Interviewer: The target is a Sce7726 family protein from Curtobacterium: MAACCPDASEDAHSRDRDRVRMTAIAPSMAASERSAGTTDADLRAALLSQLARARRQQYIVEEMGIAGEARVDVALIGDHLHGFEIKSERDSLRRLPTQVEVYSRVFDYVTLVVDTRHLDGARRIIPDWWGVTEARTTRSGMRLVRRSQARRNRTLDPWYLTSLLWRDEALEVLALLGSDRGMRSKNGTQLRRALVEQASTNALRDAVRSRLQLRRDWRPAAQ

The starting design is an 89-residue minibinder: MKLTPDERRQAIREAALDALQPTMNVLNDIVDEATPEQRKVMRAILQALLEVVDALFKIDEPDERFETEIRYDDIEELLEVIDELDAAD

Backbone model:
């Protein structure tokens, strides 16, 4: 959906996030920026580049919020929901246990993209089914090396899945299930409860994925 | 000992994937220090792994194909790294 971005920016689909990241990198302190911010930006840029090469029929979304409890660094929306969390050299692993709990409820696959120095510590925290990609520095720059493949999530949470839908989308999914009679007057919690009651977890995952693929703008159109 | 046809399929798939990842890990660890002669051997190994991946595509269920495509991409990416190193020499 890269060509469907309404703002007509060349390659970035999340213009404000990109501009804020660029601004934080660009204007301030050249000497100190080389030690910390560049490593974070380089790792994210490498990941986004890797994902773009295989993105046909898929969307790349940065900073996707989940249930108001966490925000994943990158999500790949296609035949599967795939979350990518980045831990650069200077990042703390303090939030990783909470991120594991939240991401594991909604993504079909999760991959941790991690600087070599955090590899062992991160492996002790993440579940075996999460993938691990190591960020290594080579003579030609940073390379991402897959150390273990992500496996299909078996712990999807139907309530958390419904939190990914906007109200309109929840109503549309209920309509597809033949269960939308009288639902237009219901509040969001009632709609989500109806979804959980009317569909299996796999059906909800499929419906959520389909609705997310239809979005033209991965930021809420709050304006 | 009497596996169903689907259990045999899964065993074949798992064996191939279990061999593939450690090989890729080693090749990725050494590629930047490899000599041109060593890179020729690495390319031959990677080409053989592409044939393994092609065989997996023939037996994959639709939802397994996604995972196999990632393995294909990993192999192709390392071949590109080798091509770049060869051009620099």
């Amino acid at each position: 959906m890269a060509a469907c971005c309404p703002d007509a920016s060349e390659d970035a689909h999340s213009r404000d996030r990109d501009r804020v990241r660029m601004t934080a990198i660009a204007p301030s302190m050249a000497a100190s920026e080389r030690s910390a911010g560049t490593t974070d930006a380089d790792l994210r840029a490498a990941l986004l580049s890797q994902l773009a090469r295989a993105r046909r029929q898929q969307y790349i979304v940065e900073e996707m919020g989940i249930a108001g409890e966490a925000r994943v660094d990158v999500a790949l929306i296609g035949d599967h929901l795939h979350g990518f969390e980045i831990k650069s050299e200077r990042d703390s692993l303090r939030r990783l246990p909470t991120q594991v709990e939240v991401y594991s409820r909604v993504f079909d696959y999760v991959t941790l993209v991690v600087d070599t120095r955090h590899l062992d510590g991160a492996r002790r925290i993440i579940p075996d089914w999460w993938g691990v990609t190591e960020a290594r520095t080579t003579r030609s720059g940073m390379r991402l090396v897959r150390r273990s493949q992500a496996r299909r999530n078996r712990t999807l949470d139907p309530w958390y899945l419904t939190s990914l839908l906007w109200r309109d989308e929840a109503l549309e999914v209920l309509a597809l299930l033949g269960s939308d009679r009288g639902m237009r007057s219901k509040n969001g919690t009632q709609l989500r409860r109806a979804l959980v009651e009317q569909a299996s977890t796999n059906a909800l995952r499929d419906a959520v994925r389909s609705r997310l693929q239809l979005r033209r703008d991965w930021r809420p159109a709050a304006q | 000992m009497k596996l169903t046809p689907d259990e045999r399929r899964q065993a074949i798939r798992e064996a191939a994937l279990d061999a593939l990842q450690p090989t890729m890990n080693v090749l990725n660890d050494i590629v930047d220090e490899a000599t041109p002669e060593q890179r020729k051997v690495m390319r031959a190994i990677l080409q053989a792994l592409l044939e393994v991946v092609d065989a997996l595509f023939k037996i994959d269920e639709p939802d397994e194909r996604f995972e196999t495509e990632i393995r294909y991409d990993d192999i192709e990416e390392l071949l590109e790294v080798i091509d770049e190193l060869d051009a620099a020499d």

How does it sit?

Designer: Binder helix 1 lies against target strand residues R136, R143 and V145 to R147. Helix 3 meets target R53, H80, Y109, R146 and Q149. These structures and all binding outcomes are model predictions, so experiments might disagree. Each mutant is built on, and compared with, the best design so far, called the reference.

Interviewer: Binder D74 forms a salt bridge with target R146, and L85 grazes target R139. Does D74N with L85E tend to improve or spoil binding?

Designer: It tends to spoil predicted binding. E85 pairs with target R139, but N74 hardly reaches R146 and the binder shifts. Losing that bridge without a replacement may be the cost.

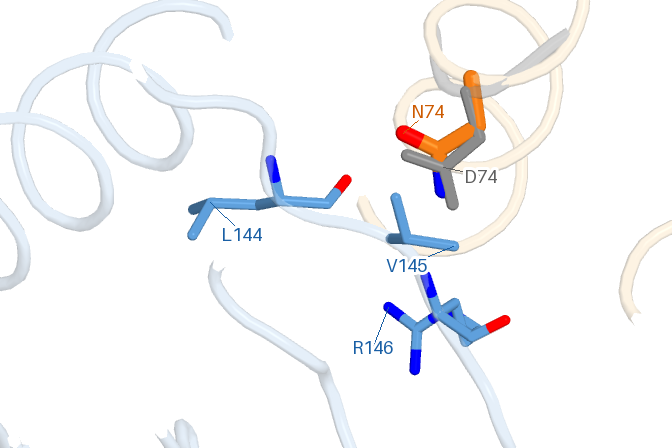
D74N beside target V145 and R146, with the old side chain gray (overlaid on the new pose), the new orange and target residues blue. These views use one predicted model apiece and draw its polar contacts as dashes; some don't hold up in repeat predictions, and the text doesn't count them.

Interviewer: Binder I70 rests against target R146 and Q149, and E77 pairs with target R53. Say what I70V with E77L does to the interaction.

Designer: Nothing notable; the modelled interaction holds, and the reference stays. Valine keeps both contacts, and binder E80 takes over target R53, probably compensating.

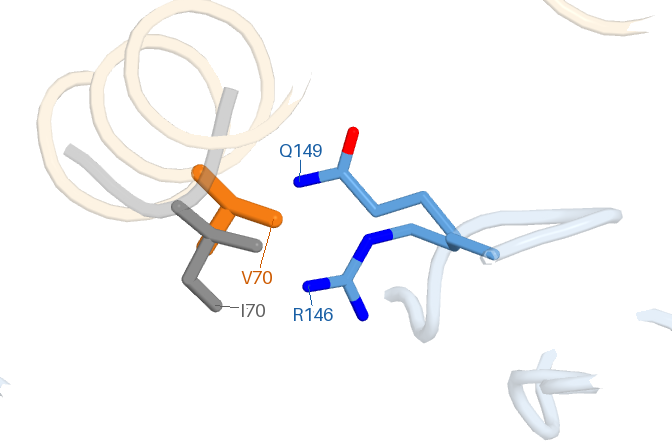
I70V beside target R146 and Q149.

Interviewer: Binder Q21 hydrogen-bonds to the backbone of target R146, while D63 skims target H80, Y109 and R152. Does Q21M with D63T weaken or strengthen the grip?

Designer: Weakens it, in the prediction. Methionine lies along target R147 to Q149, but cannot donate that hydrogen bond, which may matter. The binder also moves, taking its F66 off target H80 and Y109.

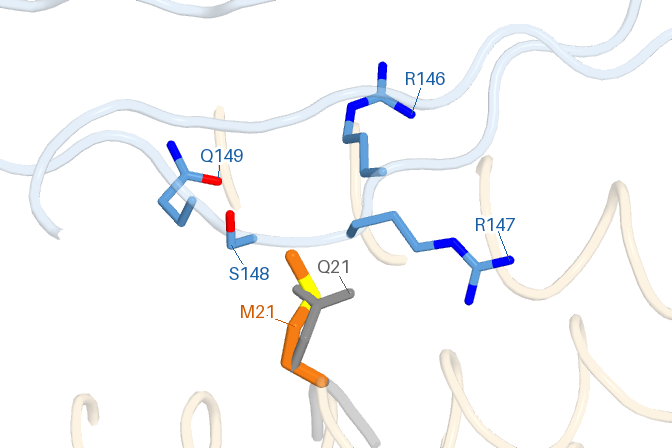
Q21M beside target R146 to Q149.

Interviewer: Binder D29 bridges target R136 and R147, and R71 hydrogen-bonds to target Q149. Is D29Q with R71S likely to make the binder stickier?

Designer: No, it is predicted to be far less sticky. It cannot be placed reliably, so there are no contacts to interpret. I suspect the loss of negative charge between two arginines.

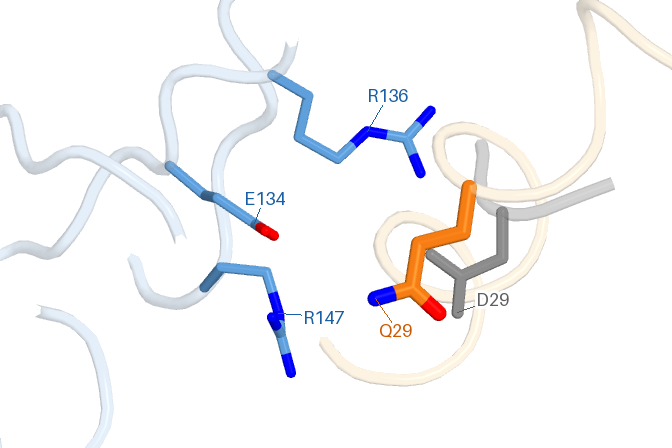
D29Q beside target E134, R136 and R147.

Interviewer: Could Q21W with D29Y, replacing that backbone-bonding glutamine and that bridging aspartate, cost some grip?

Designer: Yes, the computed grip loosens. In a shifted pose, W21 covers target R146 to S148 without the hydrogen bond, and Y29 only brushes target R136. Bulk seems a poor substitute for those polar contacts.

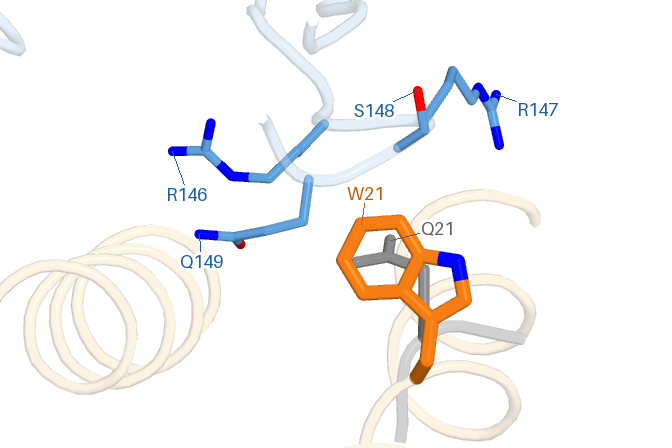
Q21W beside target R146 to Q149.

Interviewer: Binder E67 hydrogen-bonds to target Y109, as R71 does to target Q149. Does E67T with R71S improve or spoil binding?

Designer: It seems to do neither in the model, so the reference stays. T67 leaves Y109, but S71 still bonds to Q149, and a shift pairs binder D18 with target R151, perhaps compensating. Tolerance of R71S here points toward D29Q in the earlier large loss.

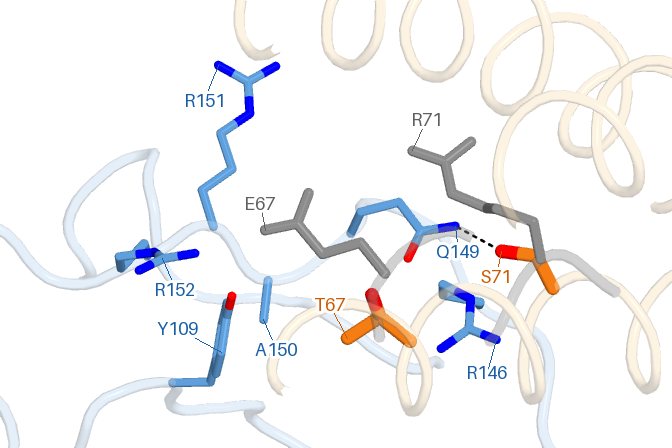
E67T and R71S near target Y109, R146 and Q149.

Interviewer: Binder D32 leans on target T138, and V81 grazes target R143. What does D32W with V81D do?

Designer: It loosens the predicted interaction. W32 meets target R139 and D81 pairs with R143, but the binder shifts. Its F66 leaves target H80 and Y109, and its E67 loses a hydrogen bond, possibly outweighing the gains.

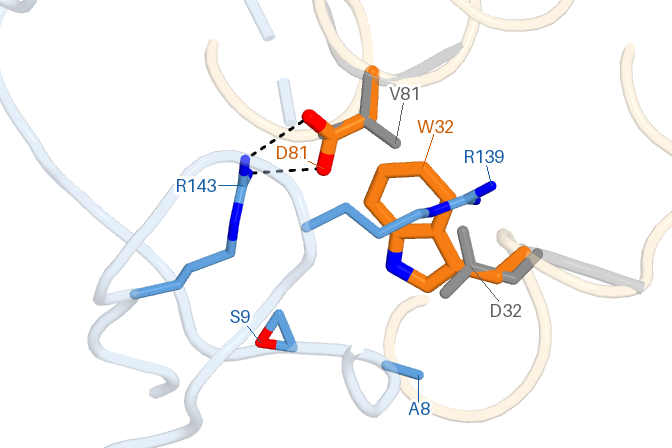
D32W and V81D near target R139 and R143, with the old binder overlaid on the new pose.

Interviewer: Binder D73 lightly touches target A54. Does D73W, with D32Q at the target T138 contact, weaken or strengthen the grip?

Designer: Weakens it, as modelled. W73 reaches target R53, but Q32 has no lasting partner. Helix 3 settles differently, with binder D74 no longer nestled against target R146, which may contribute.

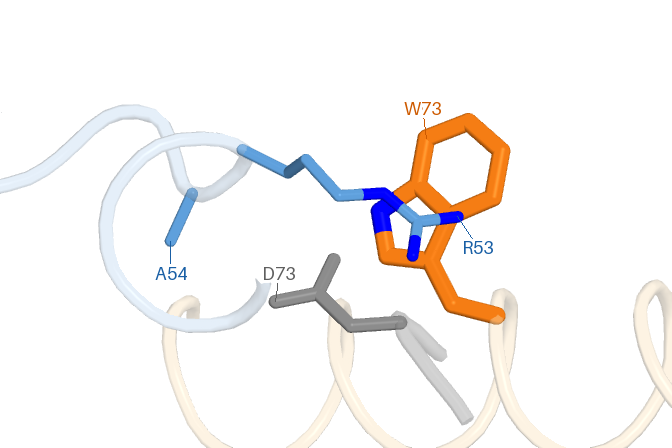
D73W beside target R53 and A54.

Interviewer: Binder T23 has no stable target contact, while E67 bonds to target Y109. Is T23V with E67R likely to be stickier?

Designer: Yes, predicted stickier, and this mutant becomes the reference. R67 lies against target Q149, with a backbone hydrogen bond, although binder R71 loses its own bond there. The contacts do not clearly explain the gain, and either substitution could contribute.

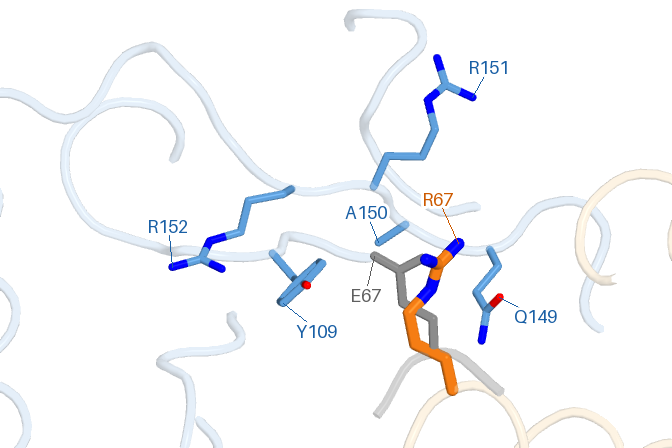
E67R beside target Y109 and Q149 to R152.

Interviewer: Could R67E at that Q149 contact, with E76L at a binder position lacking any steady partner, cost some grip?

Designer: Yes, the modelled grip loosens. E67 keeps the Q149 contacts, but binder F66 loses target H80. That hints at a preference for arginine, though E76L clouds the comparison.

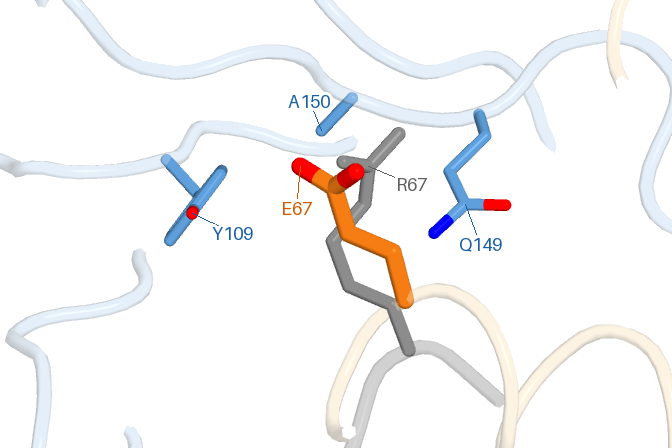
R67E beside target Y109, Q149 and A150.

Interviewer: Binder Q21 now bonds to the backbone of target R146 and R147, and N25 also bonds to R147. Does Q21Y with N25W tend to improve or spoil binding?

Designer: It spoils predicted binding badly. Y21 bonds to target Q149 and W25 to the R146 backbone, but the pose changes. The large rings probably disrupt the smaller amides' close fit along the strand.

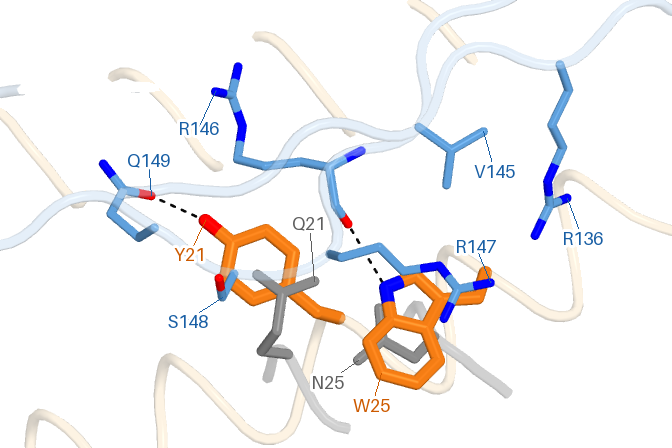
Q21Y and N25W beside target R136 and V145 to Q149.

Interviewer: Binder P22 makes no lasting contact, and F66 sits against target R56, H80 and Y109. Say what P22A with F66Y does.

Designer: It tightens the computed interaction, and both substitutions enter the reference. Y66 keeps those neighbours and adds a hydrogen bond to target H82. Binder D32 and D73 gain salt bridges to target R143 and R56, respectively. The hydroxyl may help, and so may relieving helix 1 of a proline.

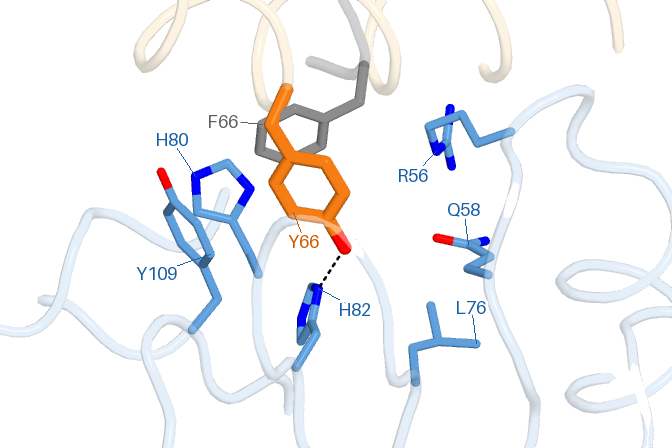
F66Y among target R56, H80, H82 and Y109.

Interviewer: Binder D29 still bridges target R136 and R147, and L78 skims target R143. Does D29T with L78K weaken or strengthen the grip?

Designer: Weakens it, by prediction. T29 scarcely reaches either arginine, and K78 finds no steady partner. Every mutant replacing D29 fares worse, suggesting its charge matters, though none changes it alone.

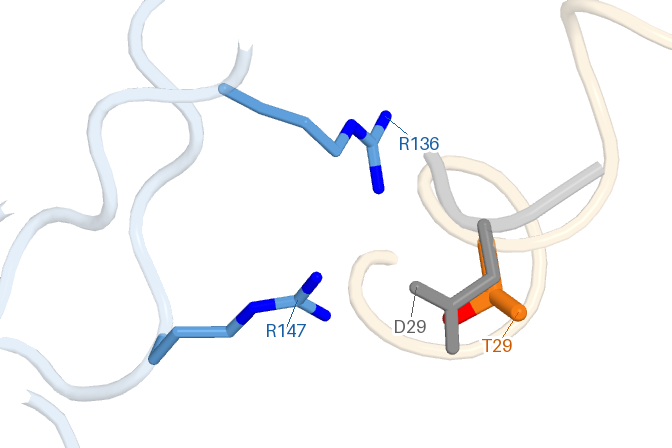
D29T beside target R136 and R147.

Interviewer: Binder N25 hydrogen-bonds to target R147, and I70 rests on target R146. Is N25E with I70D likely to be stickier?

Designer: No, far less sticky in the model. Both acids form salt bridges, E25 with target R147 and D70 with target R56 and R146. However, N25's hydrogen bonds disappear and binder Q21 loses packing. Burying a charge in place of isoleucine may also be costly.

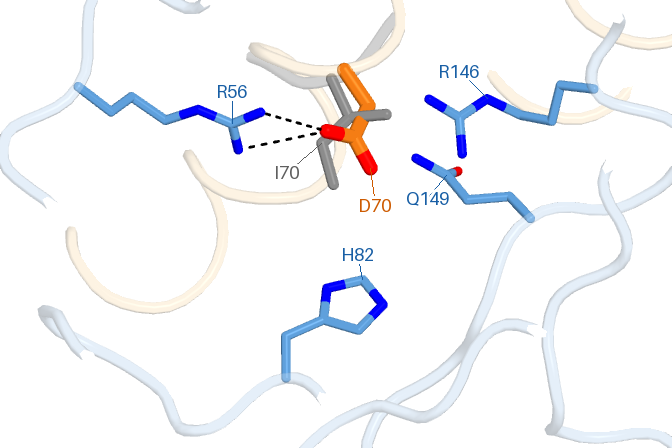
I70D among target R56, H82, R146 and Q149.

Interviewer: Binder R71 touches target Q149 and sits near the like-charged target R146, which binder D74 bridges. Could R71M with D74S cost some grip?

Designer: No, the predicted grip tightens, making this the reference. M71 keeps the Q149 contact without the charge repulsion. S74 hardly touches R146, but binder E77 takes over the salt bridge. That handover may explain why losing D74 is tolerated here, unlike in the D74N mutant.

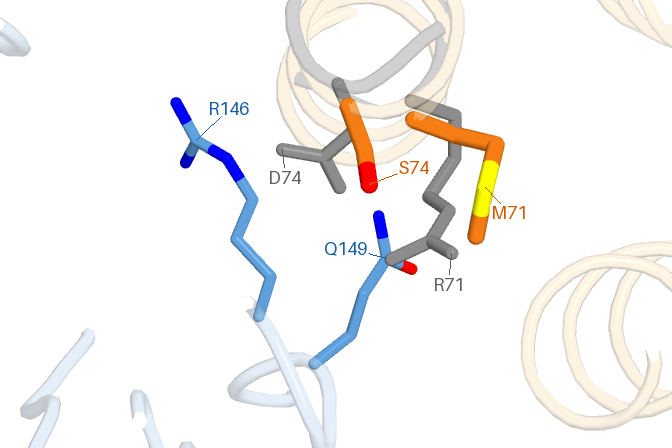
R71M and D74S beside target R146 and Q149.

Interviewer: Which design is best overall?

Designer: That one, carrying P22A, T23V, F66Y, E67R, R71M and D74S. It is predicted to bind far better than the start, with a confidently modelled interface: MKLTPDERRQAIREAALDALQAVMNVLNDIVDEATPEQRKVMRAILQALLEVVDALFKIDEPDERYRTEIMYDSIEELLEVIDELDAAD

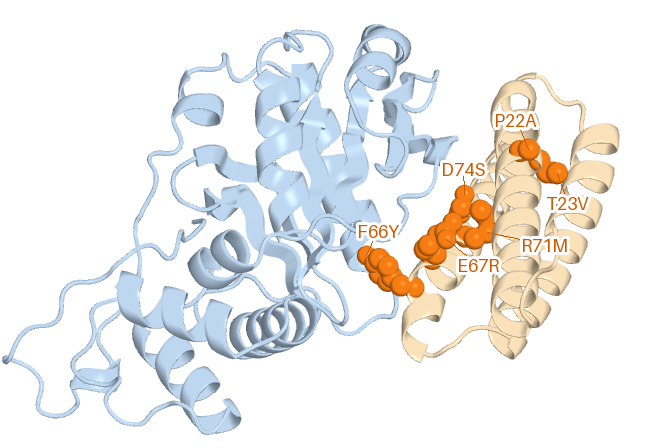
The final complex, with the target pale blue, the binder pale orange and side chains differing from the start as orange spheres.

Interviewer: What does this target want from a binder?

Designer: On helix 1, the predictions favor amides at 21 and 25, bonding to the target backbone around R146 and R147, and aspartate at 29 between target R136 and R147. Binder N28 and D32 add contacts with target V145 and R143, respectively.

On helix 3, they favor tyrosine at 66 among the target's histidines and Y109, arginine at 67, a hydrophobic residue at 70 and an uncharged one at 71. Acids at 69, 73 and 77 meet target R56 and R146. Since substitutions come in pairs, these individual preferences are inferences.

The predictions disfavor large rings at 21 and 25, a neutral residue at 29 and an acid at 70. Even on this arginine-rich surface, an extra salt bridge seems a poor trade for backbone hydrogen bonds or snug packing.